# A nanobody against a UPF0033 domain-containing protein

Target, a UPF0033 domain-containing protein from the Terrabacteria group: MSLFDRFIKPLVDRPDLPHLAASAPTAVATAEPRRYRLDTLGQVCPFPLVEAKQAIAQIDSGDELVIDFDCTQATDSIPNWAASAGHEVTEFNATGDASWTITVKKA

Starting binder, a 115-residue nanobody (VHH): QLQLVESGGGLVQAGGSMRLSCAASRNLDNLLMGWHRQAPGKQRELVAKIYEQMSGYADSVKGRFTISRDNTKNTVYLQMNSLKVEDTAVYYCLAFDIDDTRAYWGQGTQVTVSS

The two are predicted to dock like this:
């Protein structure tokens, strides 16, 4: 696995889908699996979960979605959704007193 | 299929108020509803979103705009107060169906804020 596989890039804007996360520059996808970042800091529950569902629909099987959130309910709702949908949680860390990052690998 | 029809746009003086409406062709259950806008030469940006009773706003409109919904009329509203010239844009209604992961856009309504 090359170090390029660890690149995290902002989610590409999709005009045909709601853009609930912060806008971000497009990065060239040159490695597989690809990793995308979804920034939901400042979003009240349940928006981090809702945006995660939107974002996962836009990426390919095996890709990873890295989600930043500070809505406490999402510490339960995102992992539960990922498990129910057959996805894999590969990382889950606190990033502050009430903020977290979780990585979901798309089945 | 889901159709969205925006209305309520027009010309308004700075400092004024305006309410946009977005009528959906079905009930709003399981829909993330929102308003986006596109000013000339700019990218489309989120203005406000609502899911069930929870709402969120872009920083540029927080405190001035309010999104709400009336489930009996299958309609979402954007109340815009203290309008500024920089709010001039085409406003688009958006519905995202959480279950089938499809997005639906209205055709847009023009809001022009004059000084």
């Amino acid at each position: 696995m090359s170090l390029f596989d660890r690149f995290i890039k902002p989610l590409v804007d999709r005009p045909d889908l709601p853009h609930l996360a912060a806008s971000a520059p497009t990065a060239v996808a040159t490695a597989e699996p690809r990793r995308y970042r979804l920034d939901t800091l400042g979003q009240v529950c349940p928006f981090p979960l809702v945006e995660a569902k939107q974002a996962i629909a836009q990426i390919d099987s095996g890709d990873e979605l890295v989600i930043d959130f500070d809505c406490t309910q999402a510490t339960d709702s995102i992992p539960n959704w990922a498990a129910s949908a057959g996805h894999e949680v590969t990382e889950f860390n606190a990033t502050g007193d009430a903020s977290w990052t979780i990585t979901v690998k798309k089945a | 299929q889901l159709q969205l029809v925006e209305s309520g746009g027009g010309l308004v003086q700075a400092g004024g108020s305006m309410r946009l409406s977005c009528a959906a062709s079905r009930n709003l259950d399981n829909l993330l509803m929102g308003w986006h806008r596109q000013a000339p030469g700019k990218q489309r940006e989120l203005v406000a979103k609502i899911y069930e009773q929870m709402s969120g706003y872009a920083d540029s409109v927080k405190g001035r705009f309010t999104i709400s919904r009336d489930n009996t009329k299958n309609t979402v509203y954007l109340q815009m107060n203290s309008l500024k010239v920089e709010d001039t844009a085409v406003y688009y209604c958006l519905a995202f169906d959480i279950d089938d992961t499809r997005a639906y856009w209205g055709q847009g309504t023009q809001v022009t804020v004059s000084s």

The site lay along a helical stretch of the target, where nonpolar Phe47, Val50 and Ala57 sat among charged Glu51 and Lys53 and polar Gln54 and Gln58. Target loops added Arg6 and the segment from Gln43 to Pro46. Numbering runs sequentially along each chain and follows no antibody scheme.

Every structure and binding effect described here was computed rather than measured. Each mutant was made from, and compared with, the best design so far, called the reference. The first reference was the starting binder, which could not be placed on the target with confidence.

## 1. A103S

Binder Ala103, in CDR3, had no contacts that could be assigned in the uncertain starting model. Put simply, A103S was predicted to make the binder stick to the target far more tightly, and this mutant became the reference.

Ser103 just grazed target Gln54. A hydroxyl may suit that polar neighbour better than a methyl group does, but so faint a contact did not explain so large a gain.

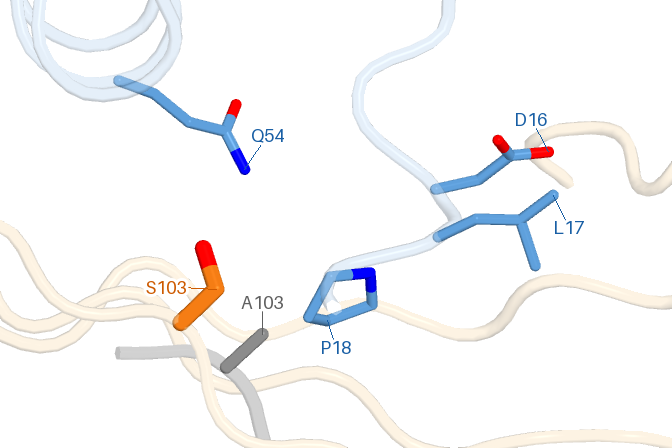
A103S, with the old side chain in gray, the new one in orange, and target Asp16, Leu17, Pro18 and Gln54 in blue. Here and below, any dashes link polar atoms that lie close in one sampled model; the description keeps to bonds found in a majority of the models.

## 2. Y51H

In CDR2, binder Tyr51 lay against target Pro46, Phe47 and Val50. Benchmarked against the reference, the Y51H mutant ranked far lower for predicted binding and was dropped.

It had no reliable placement on the target. Histidine is aromatic too, but its smaller, more polar ring probably covered this hydrophobic patch poorly.

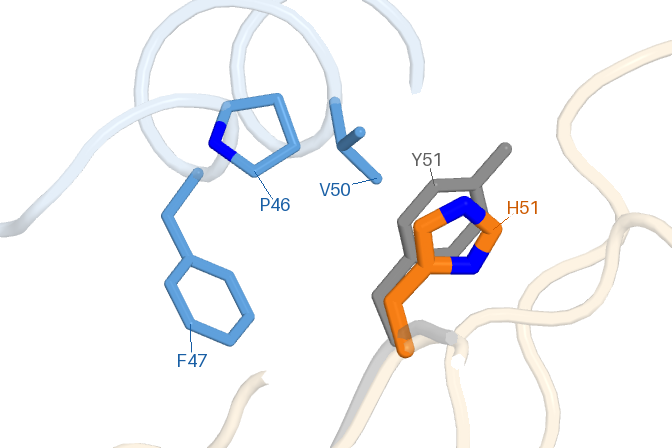
Y51H laid onto the reference's pose, beside target Pro46, Phe47 and Val50.

## 3. G56Y

Binder Gly56, also in CDR2, made glancing contact with target Phe47. After G56Y, the binder showed a large loss in predicted affinity, so glycine stayed.

The mutant's position on the target was uncertain. There may have been no room for a bulky ring, or the backbone may have needed a conformation that glycine adopts more easily.

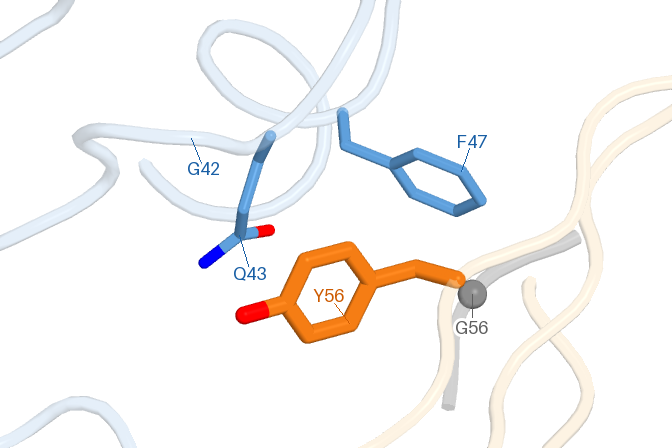
G56Y near target Gly42, Gln43 and Phe47.

## 4. K49Y

Lys49 of the binder's CDR2 formed a salt bridge with target Glu51 and a hydrogen bond to Gln43, while resting against Phe47 and Glu51. With K49Y in place, the target was predicted to be engaged far worse than by the reference, which was retained.

No dependable complex emerged. Tyrosine replaces a flexible, positively charged chain with a rigid, neutral ring, which likely cost the salt bridge and fitted the polar partners badly.

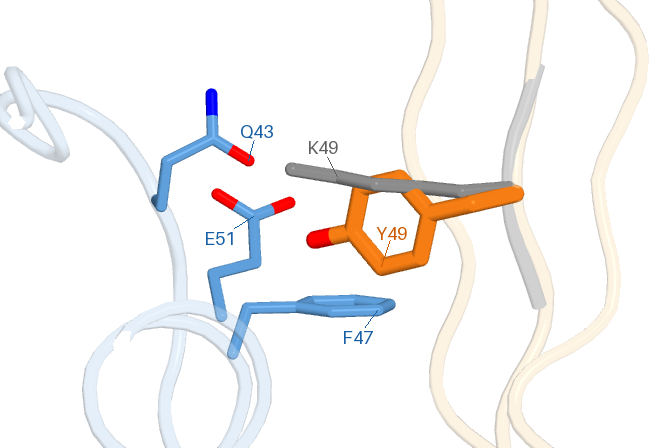
K49Y laid onto the reference's pose, with target Gln43, Phe47 and Glu51.

## 5. F96I

Binder Phe96, in CDR3, leaned on target Lys53, Gln54 and Ala57. Binding was computed for F96I, which hurt it severely and was not kept.

The mutant could not be positioned reliably. Isoleucine is hydrophobic, but its short, branched shape probably could not reproduce the fit of a flat ring against the helix.

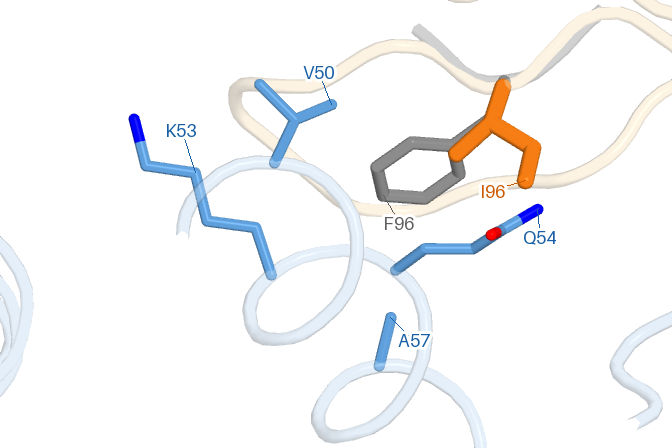
F96I laid onto the reference's pose, facing target Val50, Lys53, Gln54 and Ala57.

## 6. L94V

At the base of CDR3, binder Leu94 only brushed target Gln54. Carrying L94V, the binder was expected to attach with about equal firmness, and the reference kept its leucine.

The pose shifted, and Val94 met target Leu3. The position seemed able to accept either aliphatic side chain, and the new contact brought no clear advantage.

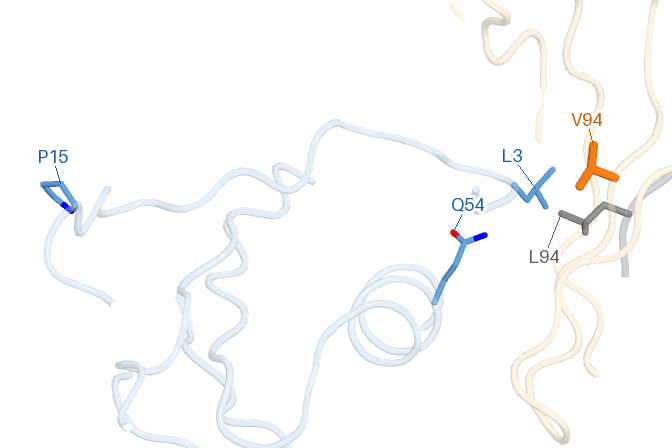
L94V with target Leu3, Pro15 and Gln54.

## 7. L32Y

Binder Leu32, in CDR1, sat against target Val50. In short, L32Y made the modelled binder stick more tightly, and it joined A103S in the reference.

The binder settled into a different pose. Tyr32 contacted target Phe47, Val50, Glu51 and Gln54 and hydrogen-bonded to Glu51, while binder Leu46 gained contact with target Arg6 and Phe7. Tyrosine plausibly suited this mixed surface by offering a ring to the nonpolar residues and a hydroxyl to the carboxylate, though the repositioning may also have contributed.

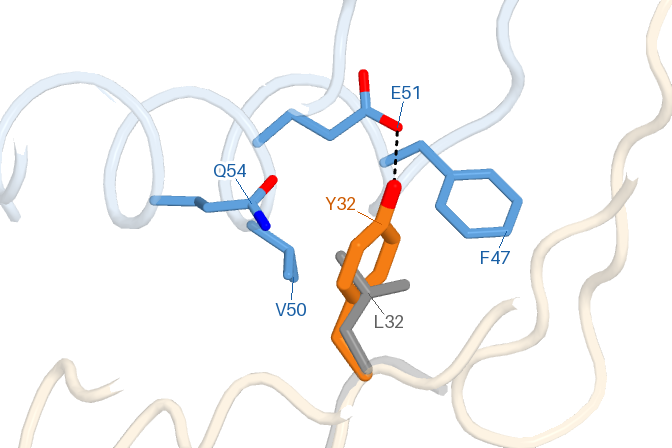
L32Y with the old binder laid onto the new pose, among target Phe47, Val50, Glu51 and Gln54.

## 8. S103N

Ser103 in the binder's CDR3 still made only marginal contact with target Gln54. Set against the reference, the S103N mutant ranked higher for predicted binding and took its place.

Asn103 formed a hydrogen bond to Gln54, suggesting that its longer amide side chain spanned a gap that serine could not. Elsewhere, binder Met54 gained contact with target Pro46 and binder Ile98 with target Val50, while binder Leu46 lost touch with target Arg6.

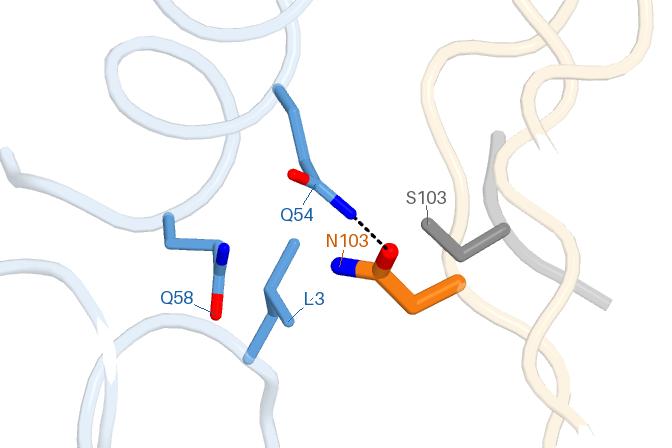
S103N beside target Leu3, Gln54 and Gln58.

## 9. F96L

In the updated reference, binder Phe96 rested on target Lys53 and Gln54. After F96L, predicted affinity fell steeply, and the substitution was discarded.

No trustworthy pose was found. Leucine branches farther from the backbone than isoleucine yet also fared badly, suggesting that hydrophobicity alone was not enough here.

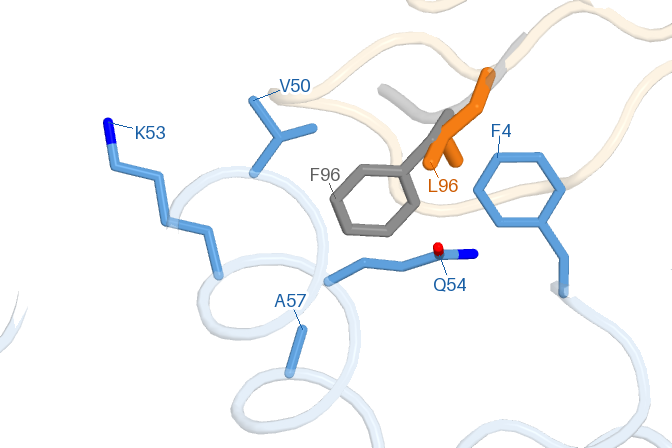
F96L with target Val50, Lys53, Gln54 and Ala57.

## 10. Y32P

Binder Tyr32 lay across target Phe47, Val50, Glu51 and Gln54, hydrogen-bonding to Glu51. With Y32P in place, modelled engagement of the target was far poorer, so the reference stood.

The mutant's placement was unresolved. Proline has neither tyrosine's aromatic surface nor its hydroxyl, and its constrained backbone may also have distorted CDR1.

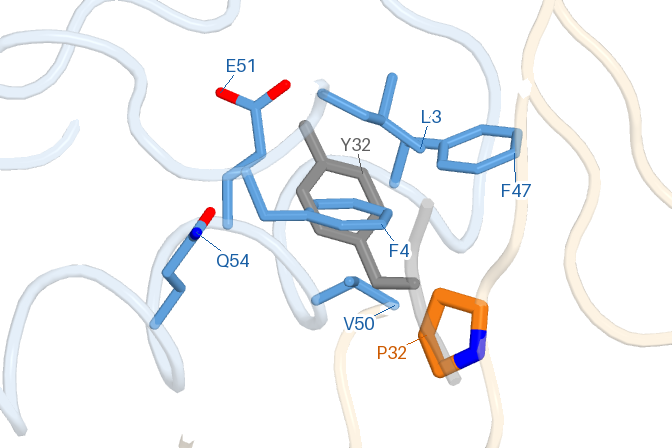
Y32P near target Phe47, Val50, Glu51 and Gln54.

## 11. I98L

Binder Ile98, in CDR3, was in contact with target Val50. When I98L was evaluated, it helped predicted binding, and it was carried forward alongside Tyr32 and Asn103.

Leu98 touched the same valine, so the contacts alone did not explain the gain. Moving the branch point outward may have allowed a snugger hydrophobic fit.

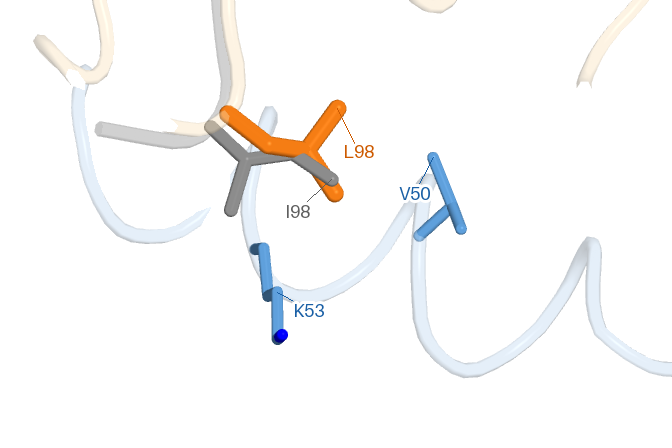
I98L beside target Val50 and Lys53.

## 12. F96Y

The ring of binder Phe96 lay along target Lys53 and Gln54. Carrying F96Y, the binder was predicted to attach far less firmly, and phenylalanine was retained.

Tyr96 kept those partners in a shifted pose. Binder Asn103 even gained a hydrogen bond to the backbone of target Gln54, along with packing against Gln54 and Gln58. These contacts did not account for the loss. Perhaps the added hydroxyl crowded the interface or was costly to remove from water.

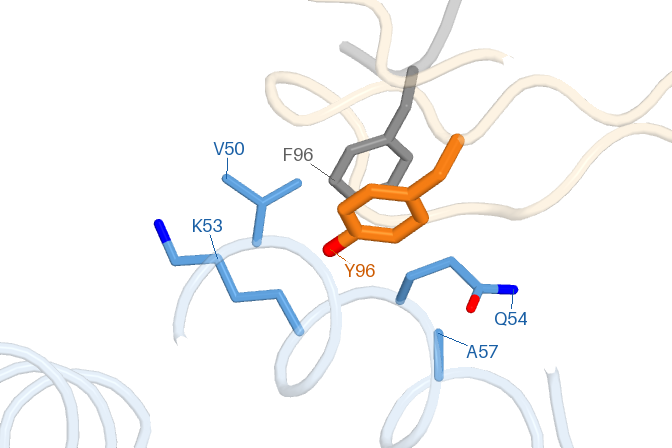
F96Y facing target Val50, Lys53, Gln54 and Ala57.

## 13. K49M

Binder Lys49 paired its charge with target Glu51, hydrogen-bonded to Gln43 and lay against Phe47. Put plainly, K49M was predicted to make the binder stick far less tightly, leaving the reference unchanged.

The complex could not be modelled with confidence. Methionine roughly preserves lysine's length and flexibility, which pointed to the charged, hydrogen-bonding tip as the important part.

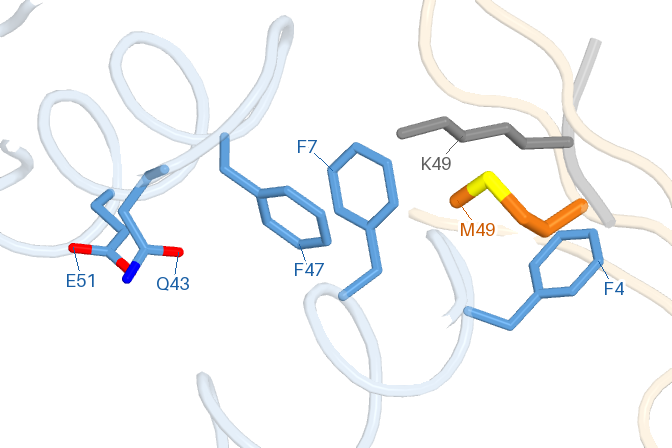
K49M with target Gln43, Phe47 and Glu51.

## 14. F96H

Binder Phe96 presented its ring to target Lys53 and Gln54. Compared with the reference, the F96H mutant ranked far lower for computed binding and was set aside.

Its binding geometry was uncertain. Histidine is flat but smaller and more polar. Together with the isoleucine, leucine and tyrosine mutants, this suggested that the position needed phenylalanine's combination of size, flatness and nonpolar character.

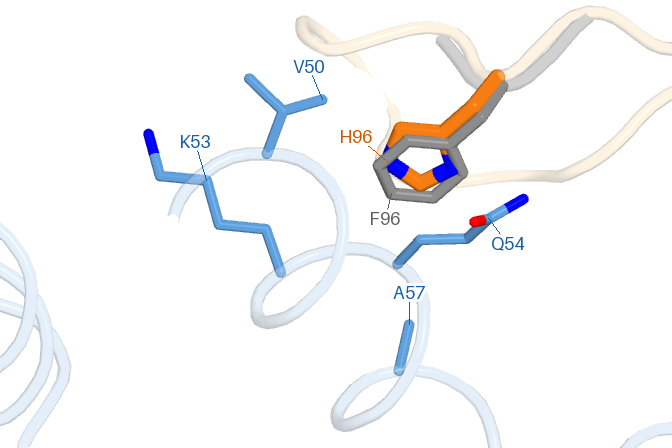
F96H laid onto the reference's pose, with target Val50, Lys53, Gln54 and Ala57.

## 15. Y51N

Binder Tyr51 covered the target patch formed by Pro46, Phe47 and Val50. After Y51N, the binder showed a large drop in expected affinity, so tyrosine stayed.

No convincing placement remained. Asparagine, like histidine, offers less nonpolar surface than tyrosine, consistent with this patch favoring a broad ring.

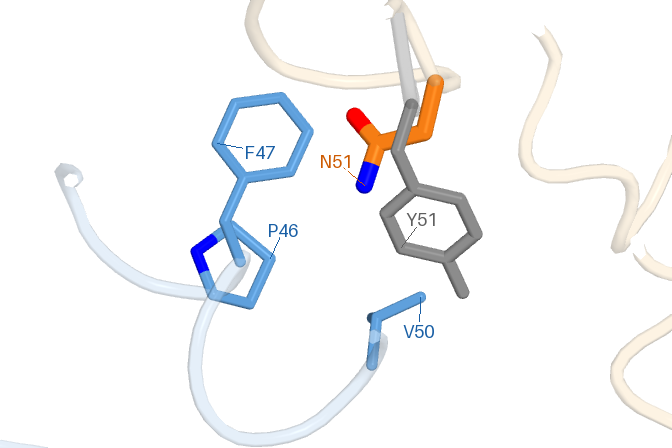
Y51N laid onto the reference's pose, next to target Pro46, Phe47 and Val50.

## 16. K49H

Binder Lys49 touched target Phe47 while holding Gln43 by a hydrogen bond and Glu51 by a salt bridge. With K49H in place, the target was predicted to be engaged less well, and the substitution was not adopted.

In an altered pose, His49 hydrogen-bonded to Gln43 and Glu51 and still met Phe47, but made no salt bridge. Binder Leu98 lost contact with target Val50, while binder Asn103 gained packing against target Gln54. Keeping polar contacts may explain why the penalty was milder than with tyrosine or methionine, and losing the charge pair may explain why a penalty remained.

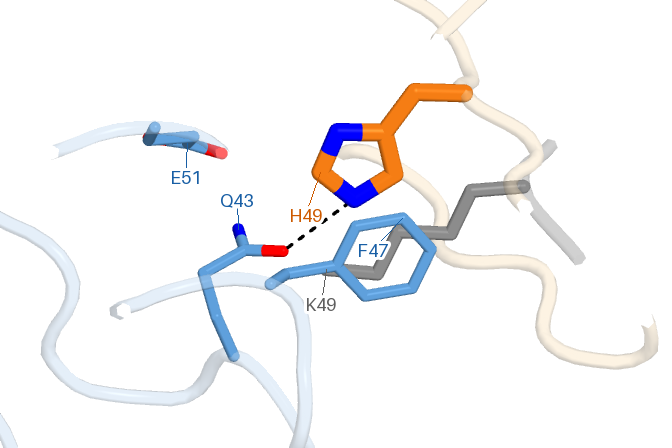
K49H among target Gln43, Phe47 and Glu51.

## The final design

The best design overall was mutant 11, which carried L32Y/I98L/A103N relative to the start. It ranked far above the starting binder for predicted binding, and its interface was modelled with confidence.

Final sequence: QLQLVESGGGLVQAGGSMRLSCAASRNLDNLYMGWHRQAPGKQRELVAKIYEQMSGYADSVKGRFTISRDNTKNTVYLQMNSLKVEDTAVYYCLAFDLDDTRNYWGQGTQVTVSS

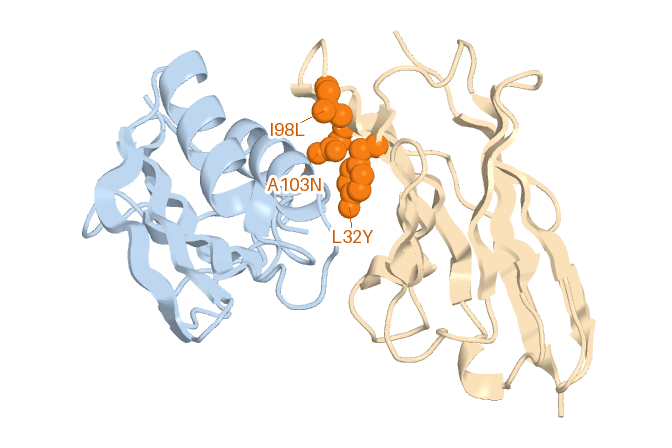
The whole final complex, with the target in pale blue, the binder in pale orange and the side chains of L32Y/I98L/A103N as orange spheres.

## What this target wants from a binder

The predictions favored covering the target's hydrophobic Pro46, Phe47 and Val50 while giving partners to the polar residues nearby. On the binder, that meant a broad ring at Tyr51, a ring with a hydroxyl at Tyr32, and leucine over isoleucine at position 98. Binder Lys49 supplied a positive charge for target Glu51 and a hydrogen bond for Gln43. Farther along the helix, the predictions favored binder Phe96 against target Lys53 and Gln54, and an amide at binder Asn103 able to reach Gln54.

Binder Met54 also contacted target Val44, Pro46 and Phe47, and binder framework residues Arg44 and Glu45 met target Arg6, but their preferences were not tested. Binder position 94 accepted leucine or valine.

The predictions argued against removing the binder's charge at 49, using smaller polar residues at 51, and putting proline at 32 or a bulky tyrosine at 56. They also disfavored every replacement tried for Phe96, even one as similar as tyrosine.